The target was a cysteine-rich CPCC domain-containing protein from Zavarzinia aquatilis.

Target sequence: MLKPPYRCPCCRSRTFYEQGGLEICPVCFWEDDGQGDLDADEVHGGPNGSLSLTAARRNYAACGASDPLYQDSVRPLTEDER

Starting antibody Fv, with the heavy chain (HC) and light chain (LC) each numbered sequentially: VH: EVQLVESGGGLVQPGGSLRLSCAASGFILSGYYMSWVRQAPGKGLEWVSVINTDGTTYYADSVKGRFTISRHNSKNTLYLQMNSLRAEDTAVYYCARQHKNYAVWGQGTTVTVSS VL: DIVMTQSPSFLSASVGDRVTITCRASQGISKALAWYQQKPGKAPKLLIYAASTLESGVPSRFSGSGSGTEFTLTISSLQPEDFATYYCQQSLRLKAVTFGQGTKLEIK

All structures and binding effects described here, however plausible, were computed rather than measured.

The first candidate carried LC Ser52Arg + Arg93Ala. Ser52, in CDR-L2, only grazed target Ser73, while Arg93, in CDR-L3, lay against target Tyr17 and formed a salt bridge with Glu23. Predicted affinity was lower than for the starting design, which remained the template for further changes. No reliable binding pose emerged. The lost salt bridge or the added bulk at position 52 could have been responsible.

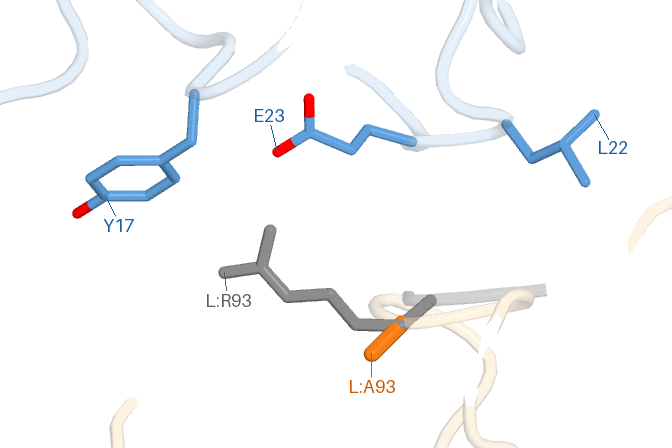
LC Arg93Ala is shown near target Tyr17, Leu22 and Glu23, with the old side chain gray, the new one orange and target residues blue. These views use one predicted model apiece and draw its polar contacts as dashes; the text follows the consensus of the predictions, so the two can differ.

LC Lys95Thr replaced a CDR-L3 lysine that formed a salt bridge with target Glu18. The substitution was predicted to be deleterious and was dropped. The model could not place this candidate with confidence. Threonine is short and uncharged, so the likely cost was the loss of a positive charge able to reach the glutamate.

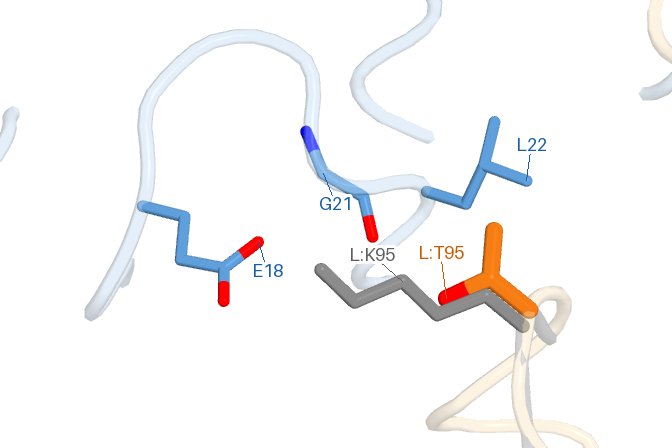
LC Lys95Thr is overlaid on the template's pose beside target Glu18, Gly21 and Leu22.

LC Ala50Glu + Lys95His changed the same lysine along with a CDR-L2 alanine, which nestled against target Phe29 and Tyr70 and hydrogen-bonded through its backbone to Ser73. By the model, this candidate was less likely to bind than the template, and its pose was uncertain. Glutamate may have been too large and charged for the aromatic patch, while histidine, mostly neutral, would have been a poor partner for target Glu18.

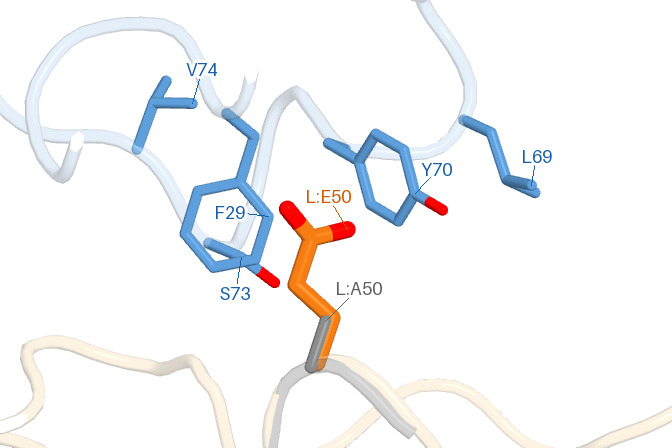
LC Ala50Glu is overlaid on the template's pose among target Phe29, Leu69, Tyr70, Ser73 and Val74.

LC Ala50Gln + Leu94Ile paired another replacement of that alanine with a change in CDR-L3. Leu94 made a backbone hydrogen bond with target Leu22 and side-chain contacts with Ile24 and Glu31. The predicted effect was negative, and the template stood. With no dependable pose to inspect, either crowding by glutamine or a poor fit of the β-branched isoleucine remained possible.

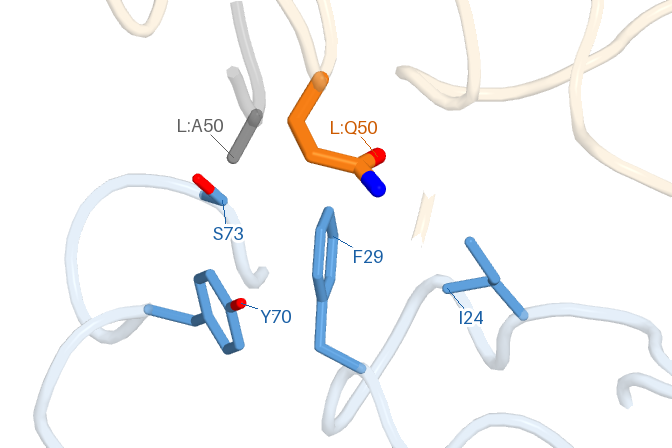
LC Ala50Gln is shown with target Ile24, Phe29, Tyr70 and Ser73.

Next came HC Thr56Arg + His99Gly. Thr56, in CDR-H2, had no stable contact with the target; His99, in CDR-H3, rested against target Pro47 and Asn48 and hydrogen-bonded to the Pro47 backbone. Predicted affinity was much higher, and this candidate became the template. Arg56 donated hydrogen bonds to the backbone of target Gly20 and Asp33, whereas Gly99 only brushed Pro47.

Other contacts shifted too. HC Tyr33 gained packing and a hydrogen bond with target Glu31, and LC Leu94 traded Glu31 for Pro47. HC Lys100 lost its hydrogen bond to target Asn48, and LC Ala50 its contact with Phe29. Arginine's reach may have supplied a new anchor while glycine let the interface resettle, but their contributions were not separated.

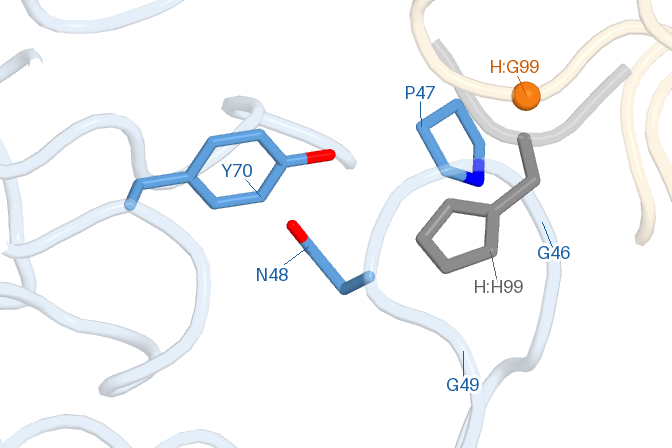
HC His99Gly is shown beside target Gly46, Pro47, Asn48, Gly49 and Tyr70.

LC Leu92Ile altered a CDR-L3 residue that touched target Ile24 and shared a backbone hydrogen bond with it. The substitution was expected to enhance affinity and joined the template. Isoleucine kept both interactions, and LC Leu94 regained contact with target Glu31. Because β-branched residues favor an extended backbone, isoleucine may have steadied the loop's pairing with this target strand.

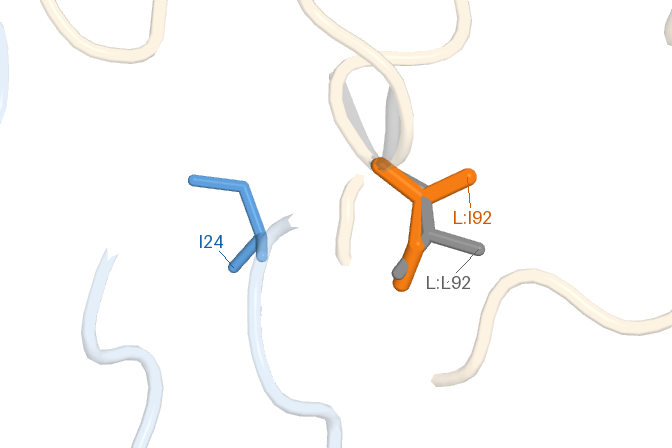
LC Leu92Ile is shown next to target Ile24.

HC Asp54Arg + Gly99Glu changed a CDR-H2 aspartate with no lasting target contact and the glycine at the edge of target Pro47. Predicted affinity was lower, so the pair was rejected. Arg54 merely skimmed target Asp39 and His44, and Glu99 did the same at Pro47. HC Arg56 lost its hydrogen bond to target Gly20, and LC Tyr49 its contact with Leu69. Glutamate had brought bulk and charge without finding a partner, though this comparison alone could not assign the cost.

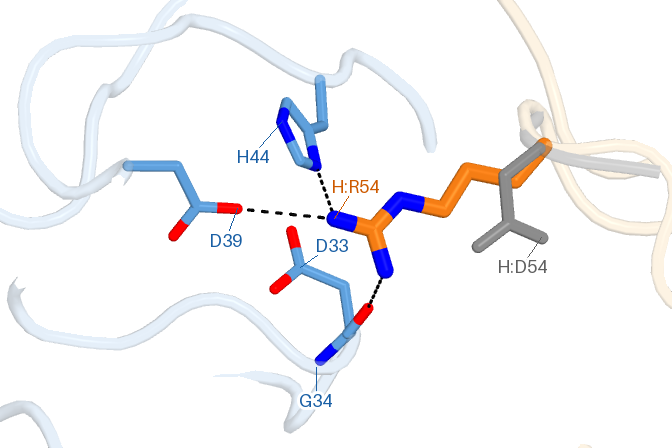
HC Asp54Arg is shown with target Asp33, Gly34, Asp39 and His44.

HC Asp54Arg was then tested alone, again replacing an aspartate that stood clear of the target. It was predicted to be neutral and was not retained. Arg54 leaned against target His44, and the same contacts with Gly20 and Leu69 disappeared. Those losses therefore seemed tolerable, which pointed to Gly99Glu as the likelier liability in the preceding candidate.

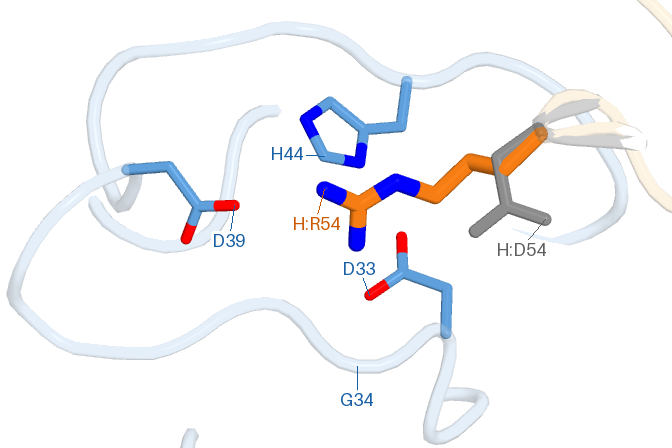
HC Asp54Arg, as a single substitution, is shown near target Asp33, Gly34, Asp39 and His44.

LC Arg93Lys exchanged one basic residue for another. In the current template, Arg93 no longer formed its salt bridge and made only glancing contact with target Tyr17, Leu22 and Glu23. Predicted affinity was essentially unchanged, and arginine stayed. Lysine lightly touched Leu22 and Glu23, suggesting that either positive side chain could occupy this loosely engaged position.

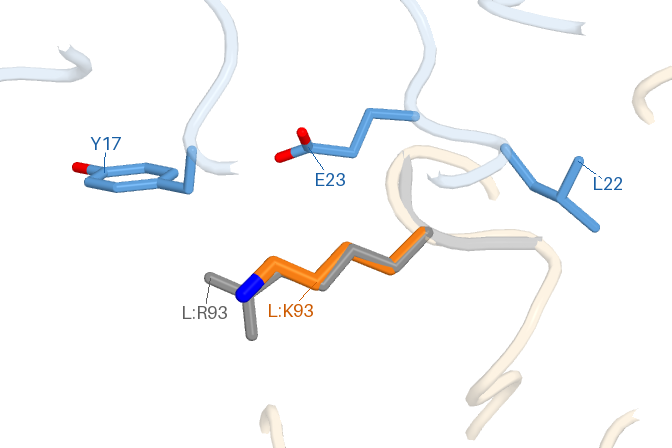
LC Arg93Lys is shown beside target Tyr17, Leu22 and Glu23.

LC Lys95Ile replaced the lysine that paired with target Glu18 and now also lay along Gly21 and Leu22. The predicted effect was strongly negative, and the template was kept. Isoleucine preserved only the Leu22 contact, and the contacts of HC Arg56 with target Gly20 and LC Tyr49 with Leu69 were lost again. As with threonine, the missing salt bridge was the probable cause; hydrophobic packing apparently could not make up for it.

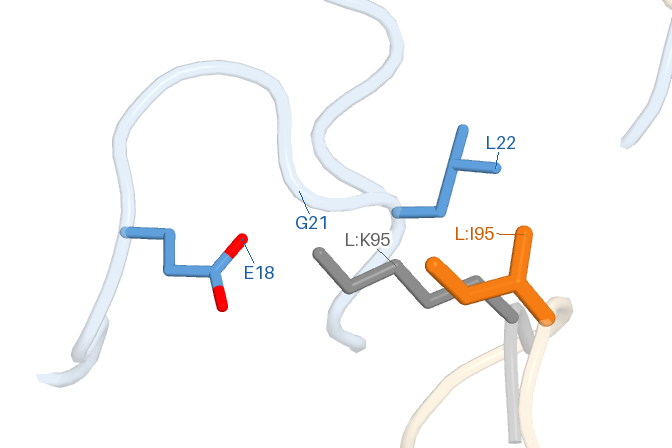
LC Lys95Ile is shown with target Glu18, Gly21 and Leu22.

HC Asp54Arg + LC Arg93Lys combined changes at two peripheral residues, the aspartate out of contact and the arginine just reaching target Tyr17, Leu22 and Glu23. The combination was predicted to be neutral and was set aside. Arg54 hydrogen-bonded to target His44 and Lys93 remained loosely engaged, while HC Arg56 lost its bond to target Gly20. One hydrogen bond may simply have offset another.

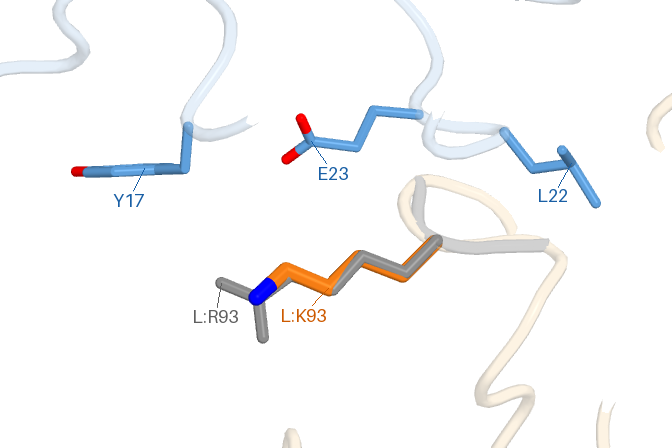
LC Arg93Lys, from the combined candidate, is shown near target Tyr17, Leu22 and Glu23.

LC Arg93Leu + Leu94Asp changed the same arginine and its neighbor. Leu94 sat against target Ile24, Glu31 and Pro47, with its backbone bonded to Leu22. The pair was expected to reduce affinity sharply and was discarded. No credible pose was obtained. Aspartate would have put a negative charge beside target Glu31 and removed hydrophobic packing, a plausible explanation, although the loss of positive charge at position 93 could also have contributed.

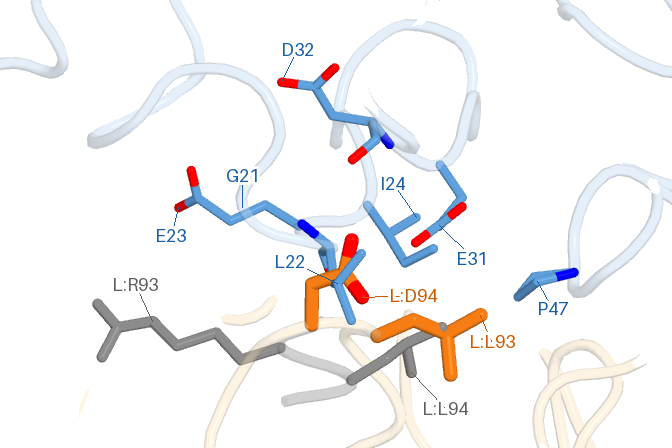
LC Arg93Leu + Leu94Asp is overlaid on the template's pose with target Gly21, Leu22, Glu23, Ile24, Glu31, Asp32 and Pro47.

HC Asn101Glu altered a CDR-H3 residue that had no persistent target contact. Predicted affinity stayed about the same, and asparagine was retained. Glutamate found no steady partner either, so its charge was probably tolerated because it lay outside the interface.

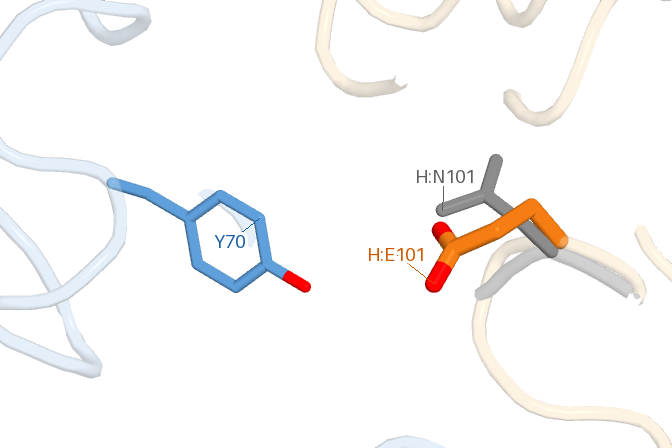
HC Asn101Glu is shown with target Tyr70.

HC Asn52Thr replaced a CDR-H2 asparagine that only just reached target Leu22. The substitution was predicted to be beneficial and was carried into the template. Threonine made firmer contact with Leu22. Its methyl group probably suited the leucine side chain better than a polar amide had.

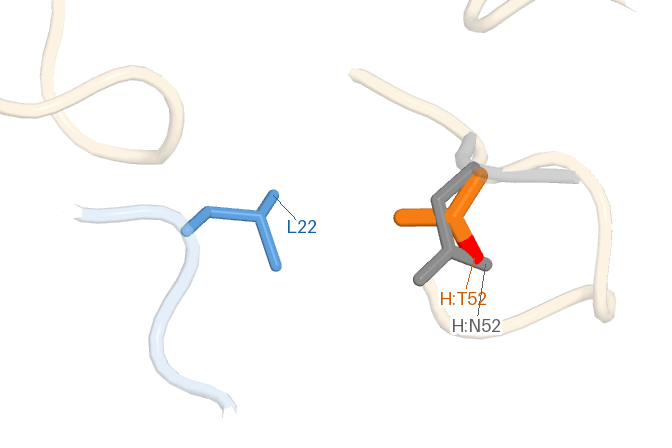
HC Asn52Thr is shown next to target Leu22.

HC Tyr33Asp + Thr52Pro changed that threonine together with a CDR-H1 tyrosine, which contacted target Leu22, Glu31, Gly46 and Pro47 and hydrogen-bonded to Glu31. By the model, the candidate was less likely to bind, and neither substitution was kept. Asp33 retained only the Pro47 packing and brought its negative charge close to target Glu31. Pro52 scarcely reached Leu22, and LC Leu94 lost contact with Glu31. Charge repulsion and poorer coverage of Leu22 were both plausible costs.

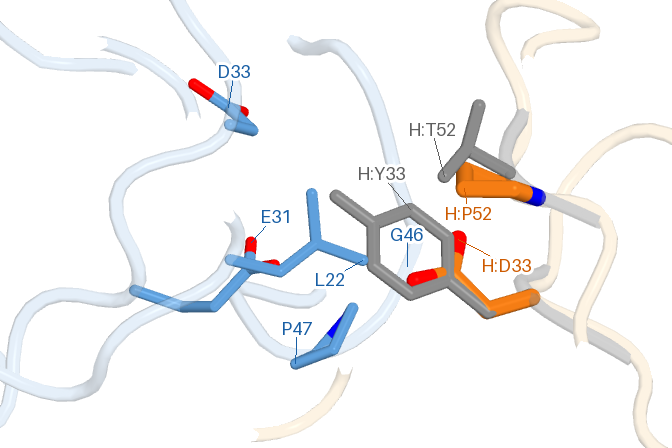
HC Tyr33Asp + Thr52Pro is shown with target Leu22, Glu31, Asp33, Gly46 and Pro47.

LC Ala50Ser added a hydroxyl to the alanine that touched target Tyr70 and made a backbone hydrogen bond to Ser73. The predicted effect was negligible, so alanine remained. Serine made only faint contacts with target Phe29, Tyr70 and Ser73. Its small size probably explained why it was tolerated.

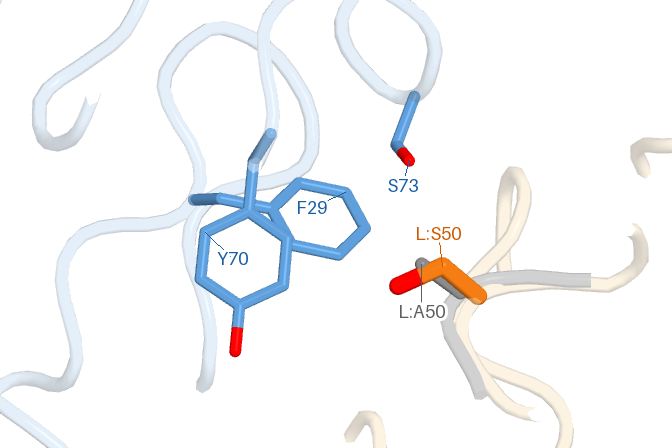
LC Ala50Ser is shown among target Phe29, Tyr70 and Ser73.

HC Tyr58Phe removed the hydroxyl from a CDR-H2 ring that rested on target Leu22. It was predicted to be neutral, and the template was unchanged. Phenylalanine preserved the contact, implying that the ring mattered more than the hydroxyl.

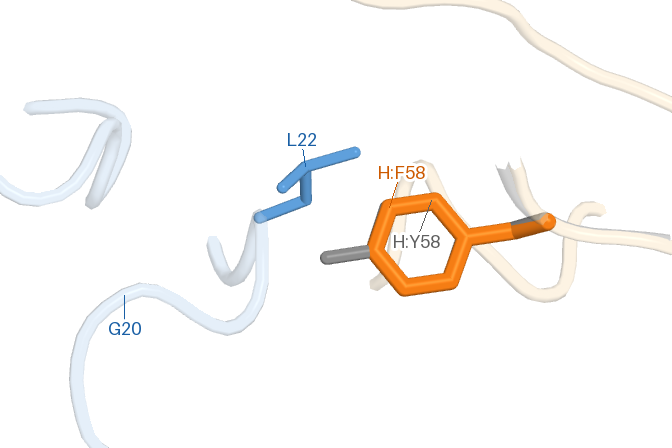
HC Tyr58Phe is shown beside target Gly20 and Leu22.

The best design overall carried HC Asn52Thr + Thr56Arg + His99Gly and LC Leu92Ile. Its predicted affinity was much higher than that of the starting design, and its interface was modelled with confidence.

Final sequence: VH: EVQLVESGGGLVQPGGSLRLSCAASGFILSGYYMSWVRQAPGKGLEWVSVITTDGRTYYADSVKGRFTISRHNSKNTLYLQMNSLRAEDTAVYYCARQGKNYAVWGQGTTVTVSS VL: DIVMTQSPSFLSASVGDRVTITCRASQGISKALAWYQQKPGKAPKLLIYAASTLESGVPSRFSGSGSGTEFTLTISSLQPEDFATYYCQQSIRLKAVTFGQGTKLEIK

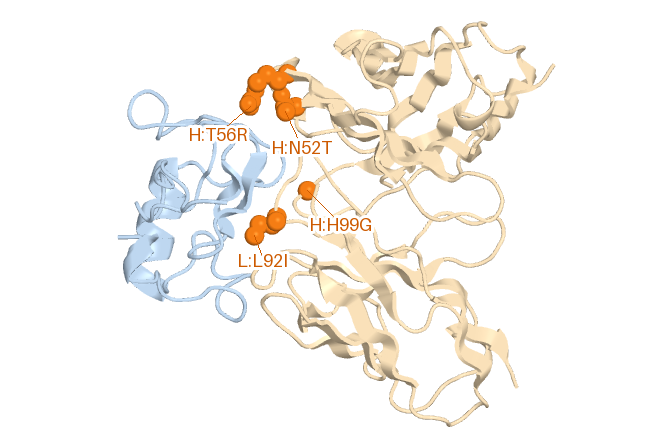
The final complex is shown with the target pale blue, the binder pale orange and the side chains that differ from the start as orange spheres.

The predictions favored a binder that surrounded target Leu22 with nonpolar surface, supplied by tyrosine at HC 33, threonine at HC 52 and an aromatic ring at HC 58. They also favored LC Ile92 and Leu94 pairing through their backbones with the strand from target Leu22 to Ile24 while their side chains covered Ile24. Around this core, long basic residues met specific partners: LC Lys95 reached target Glu18, the clearest single requirement, and HC Arg56 bound the backbone of Gly20 and Asp33 in a design that also had glycine at HC 99.

Positions that were never varied completed the modelled interface. HC Lys100 lay across target Ile24, Phe29 and Tyr70, HC Gly31 and Thr53 bonded to the loop containing target His44 and Gly46, and LC Ser30, Lys31 and Tyr49 met target Pro26, Asp72, Ser73, Leu69 and Tyr70.

The predictions disfavored removing the charge at LC 95 and, by inference, placing glutamate at HC 99. Candidates with aspartate near target Glu31, at HC 33 or LC 94, or with a side chain larger than serine at LC 50 also fared poorly, although each carried a second substitution. Extra charge at the fringe, at HC 54 or 101, brought no predicted gain, so the model favored charge only where it had a well-placed partner.